Side-chain changes in a minibinder against a DUF433 protein

A helical phenylalanine stands out in the binding site of the DUF433 domain-containing protein from Salinibacter ruber, where side chains from two helices of an 82-residue minibinder converge on its ring. All structures and binding effects here are inferred by computation, not observed in experiments.

Target sequence: MVNDFIEVTPEKLGGTPVFRGTRIPVRVLFDYLEESYTVDAFLEQYEIDPNLVHGFIEALRDSFTTDRKAEV

Starting binder: MKELLKRPLSEEEIKALLRELAENGEALFLLAGALMFEDGEWNEKGARKFAKAFLIVEEFADSNMENIEEYARRLREILEEN

Backbone model:
Amino acid sequence: MVNDFIEVTPEKLGGTPVFRGTRIPVRVLFDYLEESYTVDAFLEQYEIDPNLVHGFIEALRDSFTTDRKAEV
Amino acid sequence: MKELLKRPLSEEEIKALLRELAENGEALFLLAGALMFEDGEWNEKGARKFAKAFLIVEEFADSNMENIEEYARRLREILEEN
């Protein structure tokens, strides 16, 4: 689940998500990717548990499949 | 989310999406997944597109959700890039 790896603080930056247990915005990862850096490069620059980042990315991949049971 | 992105969105749909993205992290992550992956594979162009959209959403939220029409226009431009 995405919420296992990130947290959202609505009062902070309009609800900008950060990696759980850190103050590092998830956006920073995407800035690295936008500039063609790797996930490993991001992990090298920031003190963050790699399992959080890799788990987040895996959860994103799964989320677009819409496996939710909300239509009943 | 994926099906929503397969066709042009109305002005009202873009505005609703923008508000949802600014207020709901789950919606933001659904957009991320839809743009960053294609058939389960990493889509680098889609990841850059999402990063741009993320910036627009953050700016909109930081503006106390004002000027939604301007931010919606910018979001539409990003989503419609090839």
């Amino acid at each position: 689940m995405v919420n296992d790896f990130i947290e959202v603080t609505p009062e902070k930056l309009g609800g900008t998500p950060v990696f759980r247990g850190t103050r590092i915005p998830v956006r920073v990862l995407f800035d690295y990717l936008e500039e063609s850096y790797t996930v490993d490069a991001f992990l090298e620059q920031y003190e963050i548990d790699p399992n959080l980042v890799h788990g987040f990315i895996e959860a994103l991949r799964d989320s677009f499949t819409t496996d939710r049971k909300a239509e009943v | 989310m994926k099906e929503l992105l397969k066709r042009p969105l109305s002005e009202e749909e873009i505005k609703a999406l923008l508000r949802e993205l600014a207020e709901n992290g789950e919606a933001l992550f659904l957009l991320a997944g839809a743009l960053m992956f294609e058939d389960g594979e990493w889509n680098e162009k889609g990841a850059r597109k999402f990063a741009k959209a993320f910036l627009i959403v953050e700016e909109f939220a930081d503006s106390n959700m004002e000027n939604i029409e301007e931010y919606a226009r910018r979001l539409r431009e990003i989503l419609e890039e090839n």

That ring is target Phe30. Binder helix 3 reaches it while covering target Leu60, and helix 4 runs across it between target Arg27 and Glu34. Each variant is made from the incumbent, the best design so far.

F37Y/A61L is predicted to impair binding. Binder Phe37, in the loop after helix 3, rests against target Leu60 and Arg61, while binder Ala61 in helix 4 has no stable contact. The variant cannot be placed reliably, and the added hydroxyl and the larger leucine cannot be judged separately. The starting design stays.

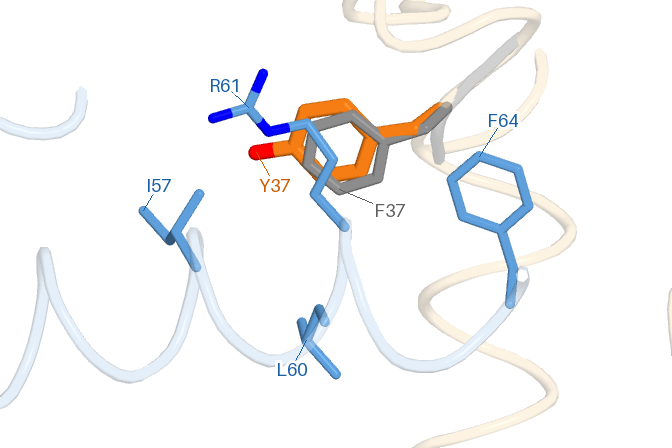
F37Y overlaid on the incumbent's pose, with the old side chain gray, the new one orange, and target Ile57, Leu60, Arg61 and Phe64 blue. In every panel, a dashed line is a polar contact in that particular model; some don't hold up in repeat predictions, and the text doesn't count them.

G25H is predicted to improve binding and becomes the incumbent. The helix 3 glycine makes no lasting contact, whereas histidine lies against target Val8 and Pro17 and hydrogen-bonds to the backbone of target Gly15. The ring probably helps by covering surface that glycine leaves bare. Elsewhere, binder Arg48 gains a hydrogen bond to target Ser36.

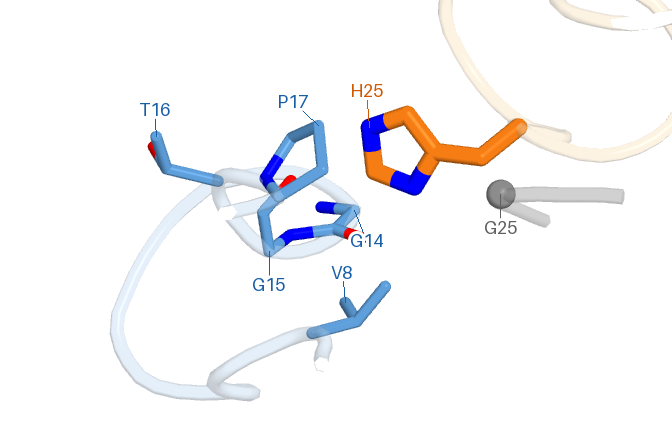
G25H beside target Val8, Gly15 and Pro17.

Together, H25G/F37L are predicted to impair binding severely. The pair removes the ring next to target Val8 and Pro17, along with the one against target Ile57, Leu60 and Arg61. No dependable binding arrangement emerges, so His25 and Phe37 remain in the binder.

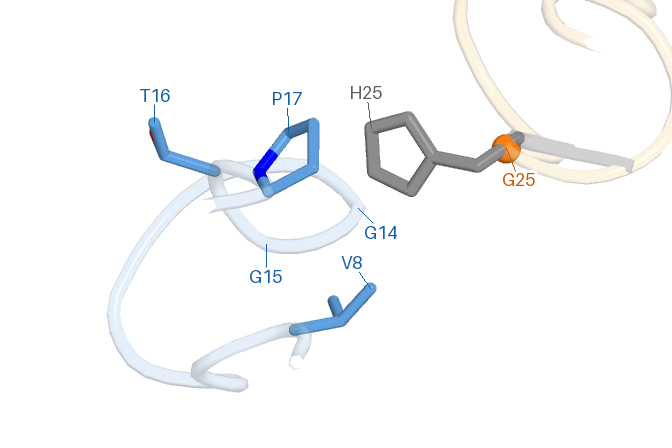
H25G overlaid on the incumbent's pose, near target Val8, Gly15 and Pro17.

With G33P, predicted binding is essentially unchanged. Glycine at this helix 3 position only grazes target Leu60 and Phe64, and proline meets both more fully. Proline also tends to strain a helix, which may cancel the extra contact. The incumbent keeps glycine.

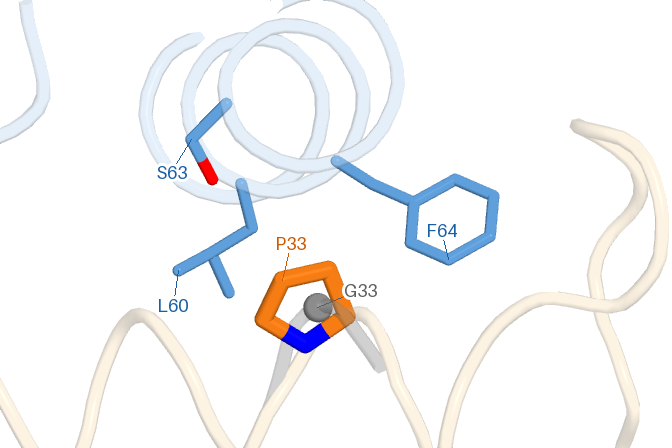
G33P with target Leu60, Ser63 and Phe64.

H25F is predicted to leave binding about the same. Phenylalanine still covers target Val8 and Pro17, and it lies against target Gly15 without histidine's hydrogen bond. This suggests that filling the space with a ring matters more than that particular bond. Histidine is carried forward.

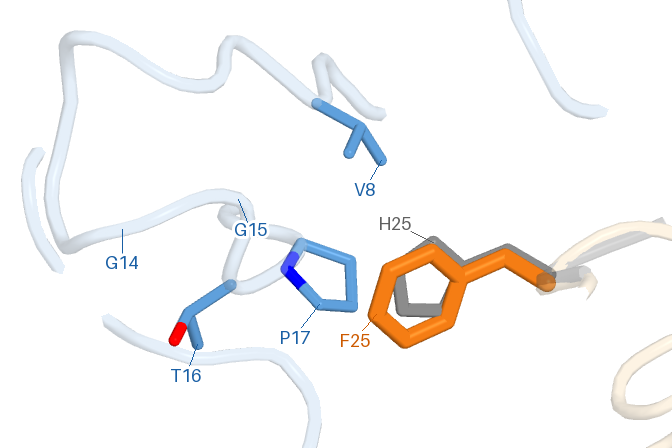
H25F next to target Val8, Gly15 and Pro17.

F37V is predicted to impair binding greatly and is dropped. The variant has no trustworthy placement, so its contacts are unknown, but a short, branched valine probably cannot span target Ile57, Leu60 and Arg61 as the phenyl ring does.

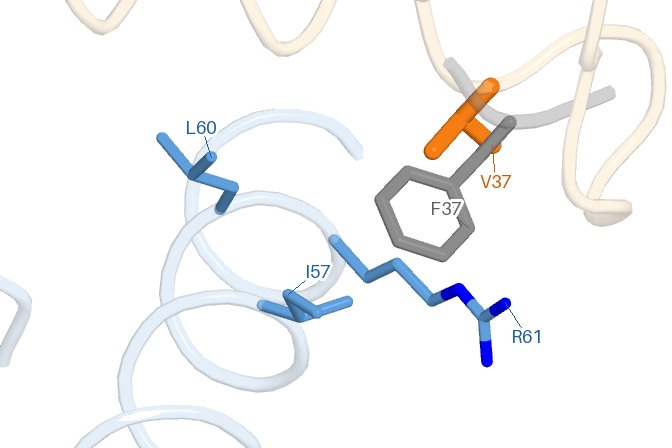
F37V with target Ile57, Leu60 and Arg61.

F54Y/I56L, both in helix 4, is predicted to improve binding greatly and takes over as the incumbent. Tyrosine sits against target Arg27 and Phe30 just as phenylalanine does, and neither side chain at binder position 56 touches the target consistently. Between them, binder Leu55 gains contact with target Asp31. The hydroxyl may suit the polar surroundings of the arginine, or leucine may settle the helix, but neither change is tested alone.

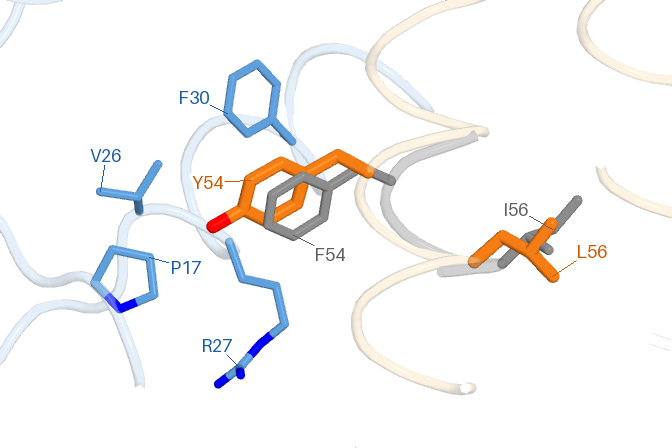
F54Y/I56L with target Pro17, Val26, Arg27 and Phe30.

On its own, F37L is predicted to impair binding sharply. The incumbent's ring lies on target Leu60 and Arg61, while the leucine variant finds no reliable position. Since leucine is also hydrophobic, the flat shape and reach of phenylalanine seem to matter, and it stays.

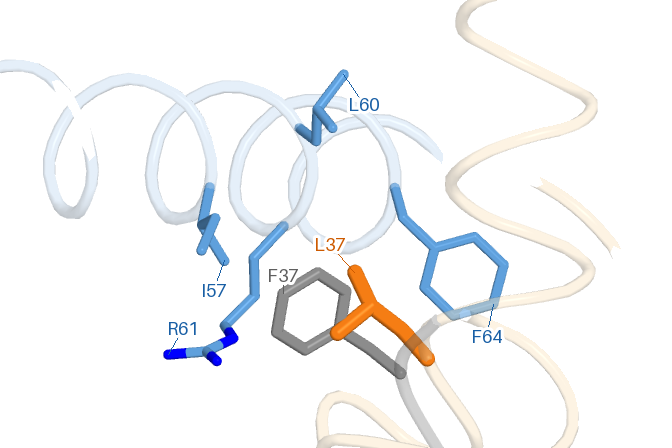
F37L beside target Ile57, Leu60, Arg61 and Phe64.

Little difference in binding is predicted for D62E/M65F. Binder Asp62 in helix 4 forms a salt bridge with target Lys12, and binder Met65 in the following loop touches target Leu13. Neither replacement keeps a steady contact, although binder His25 picks up target Val8 again. The lost interactions appear dispensable, and the incumbent stands.

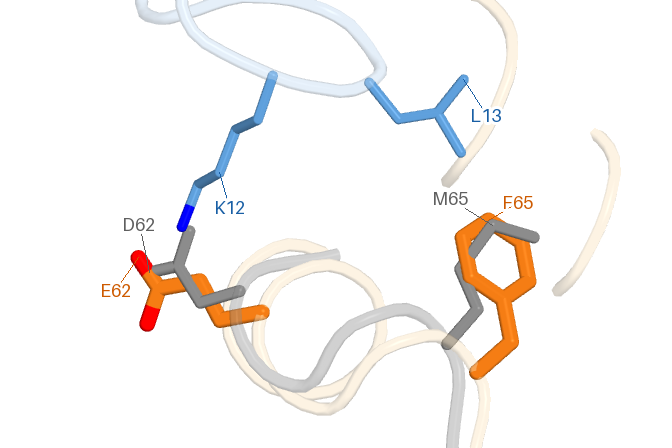
D62E/M65F near target Lys12 and Leu13.

L30F/Y54H is predicted to impair binding heavily and is set aside. Both positions keep their partners: target Ser63 for position 30 in helix 3, and target Arg27 and Phe30 for position 54. The binder as a whole shifts, however. Its His25 and Phe29 gain contact with target Val8 and Pro17 respectively, and its Glu26 hydrogen-bonds to target Asn3. Meanwhile, its Arg48 loses the bond to target Ser36, and its Ala51 leaves target Phe30 and Leu33. Loosening helix 4 seems to cost more than helix 3 gains, though either change could be responsible.

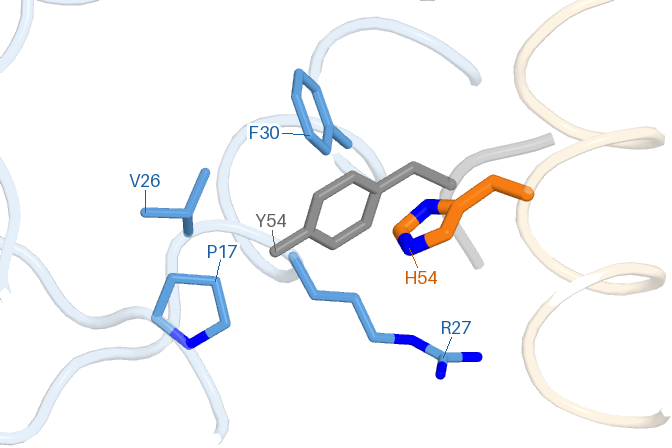
Y54H with target Pro17, Val26, Arg27 and Phe30.

For Y54W, the prediction is strongly impaired binding. Tryptophan retains target Arg27 and Phe30 and also reaches target Val26, but binder Leu55 parts from target Asp31 and binder Met65 from target Leu13. The larger ring may disturb the seating of helix 4. Tyrosine remains.

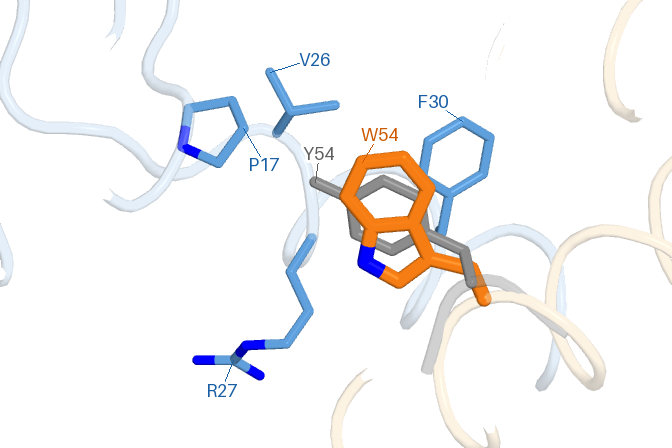
Y54W among target Pro17, Val26, Arg27 and Phe30.

A32V is predicted to impair binding by a wide margin. The helix 3 alanine sits directly against target Leu60, and with valine the complex cannot be modelled with confidence. There is probably no room for a branched side chain, so alanine stays.

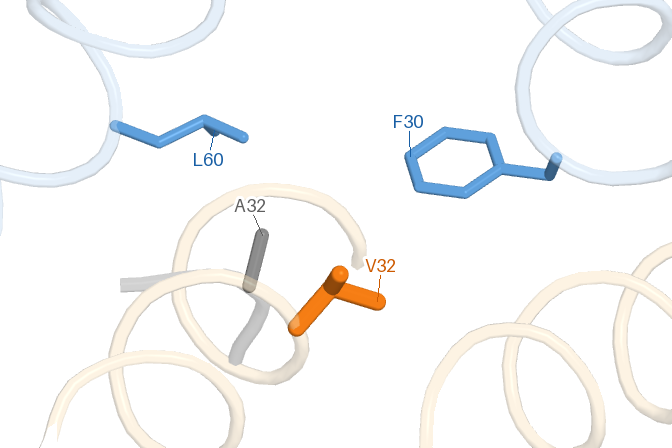
A32V beside target Phe30 and Leu60.

The change A34K is predicted to improve binding, giving a new incumbent. Alanine in helix 3 only brushes target Phe64, whereas lysine lies against it, plausibly using its long hydrocarbon stem while the charge stays in water. Binder Leu30 gives up its contact with target Ser63.

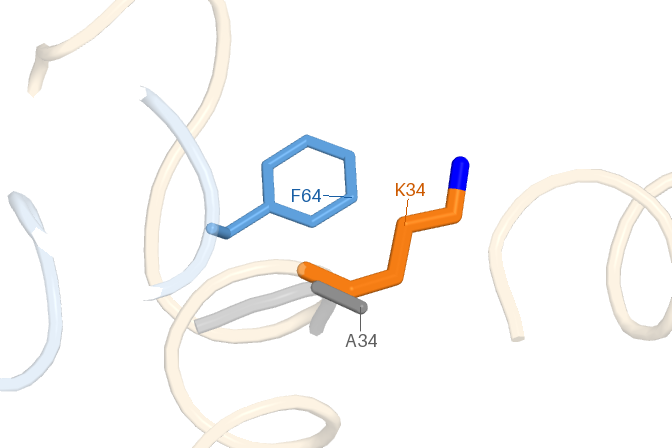
A34K with target Phe64.

F50L is predicted to impair binding severely and is not kept. Leucine in helix 4 still touches target Phe30, but binder Trp42 loses target Val39 and Ile57. The binder's phenylalanine may both pair with the target's ring and hold the tryptophan's loop in place.

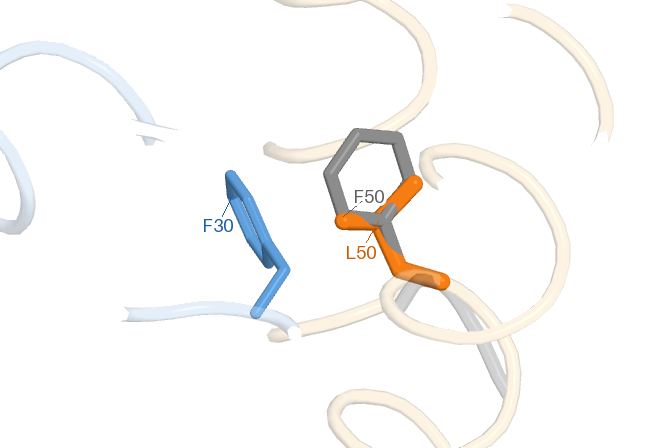
F50L next to target Phe30.

Predicted binding holds level with K2D. The helix 1 lysine touches target Phe64 and Arg68, bringing like charges close together. Aspartate removes that repulsion but contacts only the phenylalanine. The effects may offset each other or simply be small, and lysine is retained.

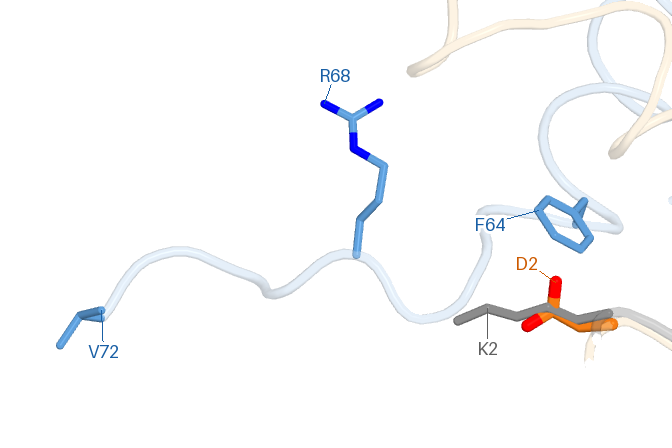
K2D near target Phe64, Arg68 and Val72.

F37R/Y54M is predicted to impair binding greatly, leaving the incumbent in place. A charged chain replaces the ring on target Ile57, Leu60 and Arg61, and a flexible one replaces the ring on target Arg27 and Phe30. No credible placement results, and the loss cannot be divided between the changes.

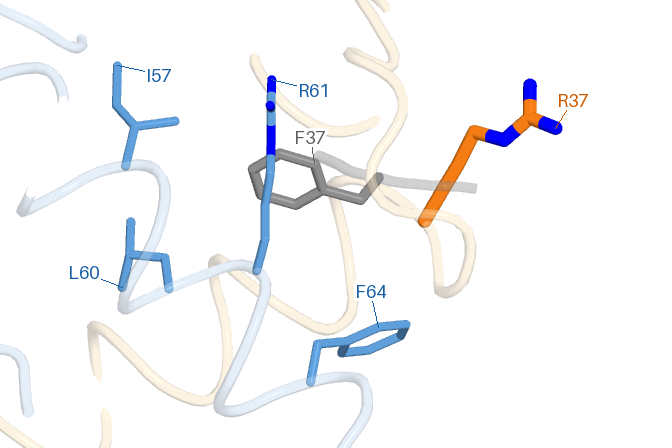
F37R with target Ile57, Leu60, Arg61 and Phe64.

The best design overall carries G25H/A34K/F54Y/I56L. It is predicted to bind far better than the start, with a confidently modelled interface.

Final binder: MKELLKRPLSEEEIKALLRELAENHEALFLLAGKLMFEDGEWNEKGARKFAKAYLLVEEFADSNMENIEEYARRLREILEEN

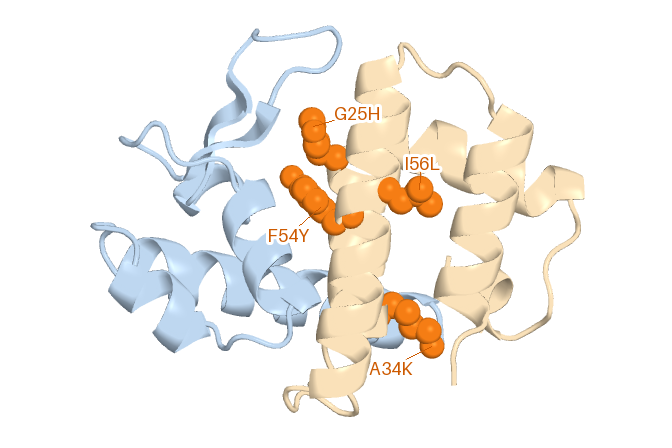
The final complex, with the target pale blue, the binder pale orange, and side chains that differ from the start as orange spheres.

The predictions favor a binder that covers target Phe30 and Leu60 with closely fitted hydrophobic side chains. That means phenylalanine at binder positions 37 and 50 and a small alanine at 32. Binder Phe29, Met36, Trp42 and Ala51 complete this surface, flanked by Arg48 bonding to target Glu34 and Ser36 and by Glu58 pairing with target Arg27, though none of these is varied.

Around that core, the predictions favor histidine or phenylalanine at binder position 25 over target Val8 and Pro17, lysine at 34 along target Phe64, and tyrosine at 54 against target Arg27 and Phe30, accompanied by leucine at 56. The changes tried at binder positions 2, 33, 62 and 65 make little computed difference. The changes to avoid, on these predictions, are aliphatic replacements for the rings at 37 and 50, valine at 32 and tryptophan at 54.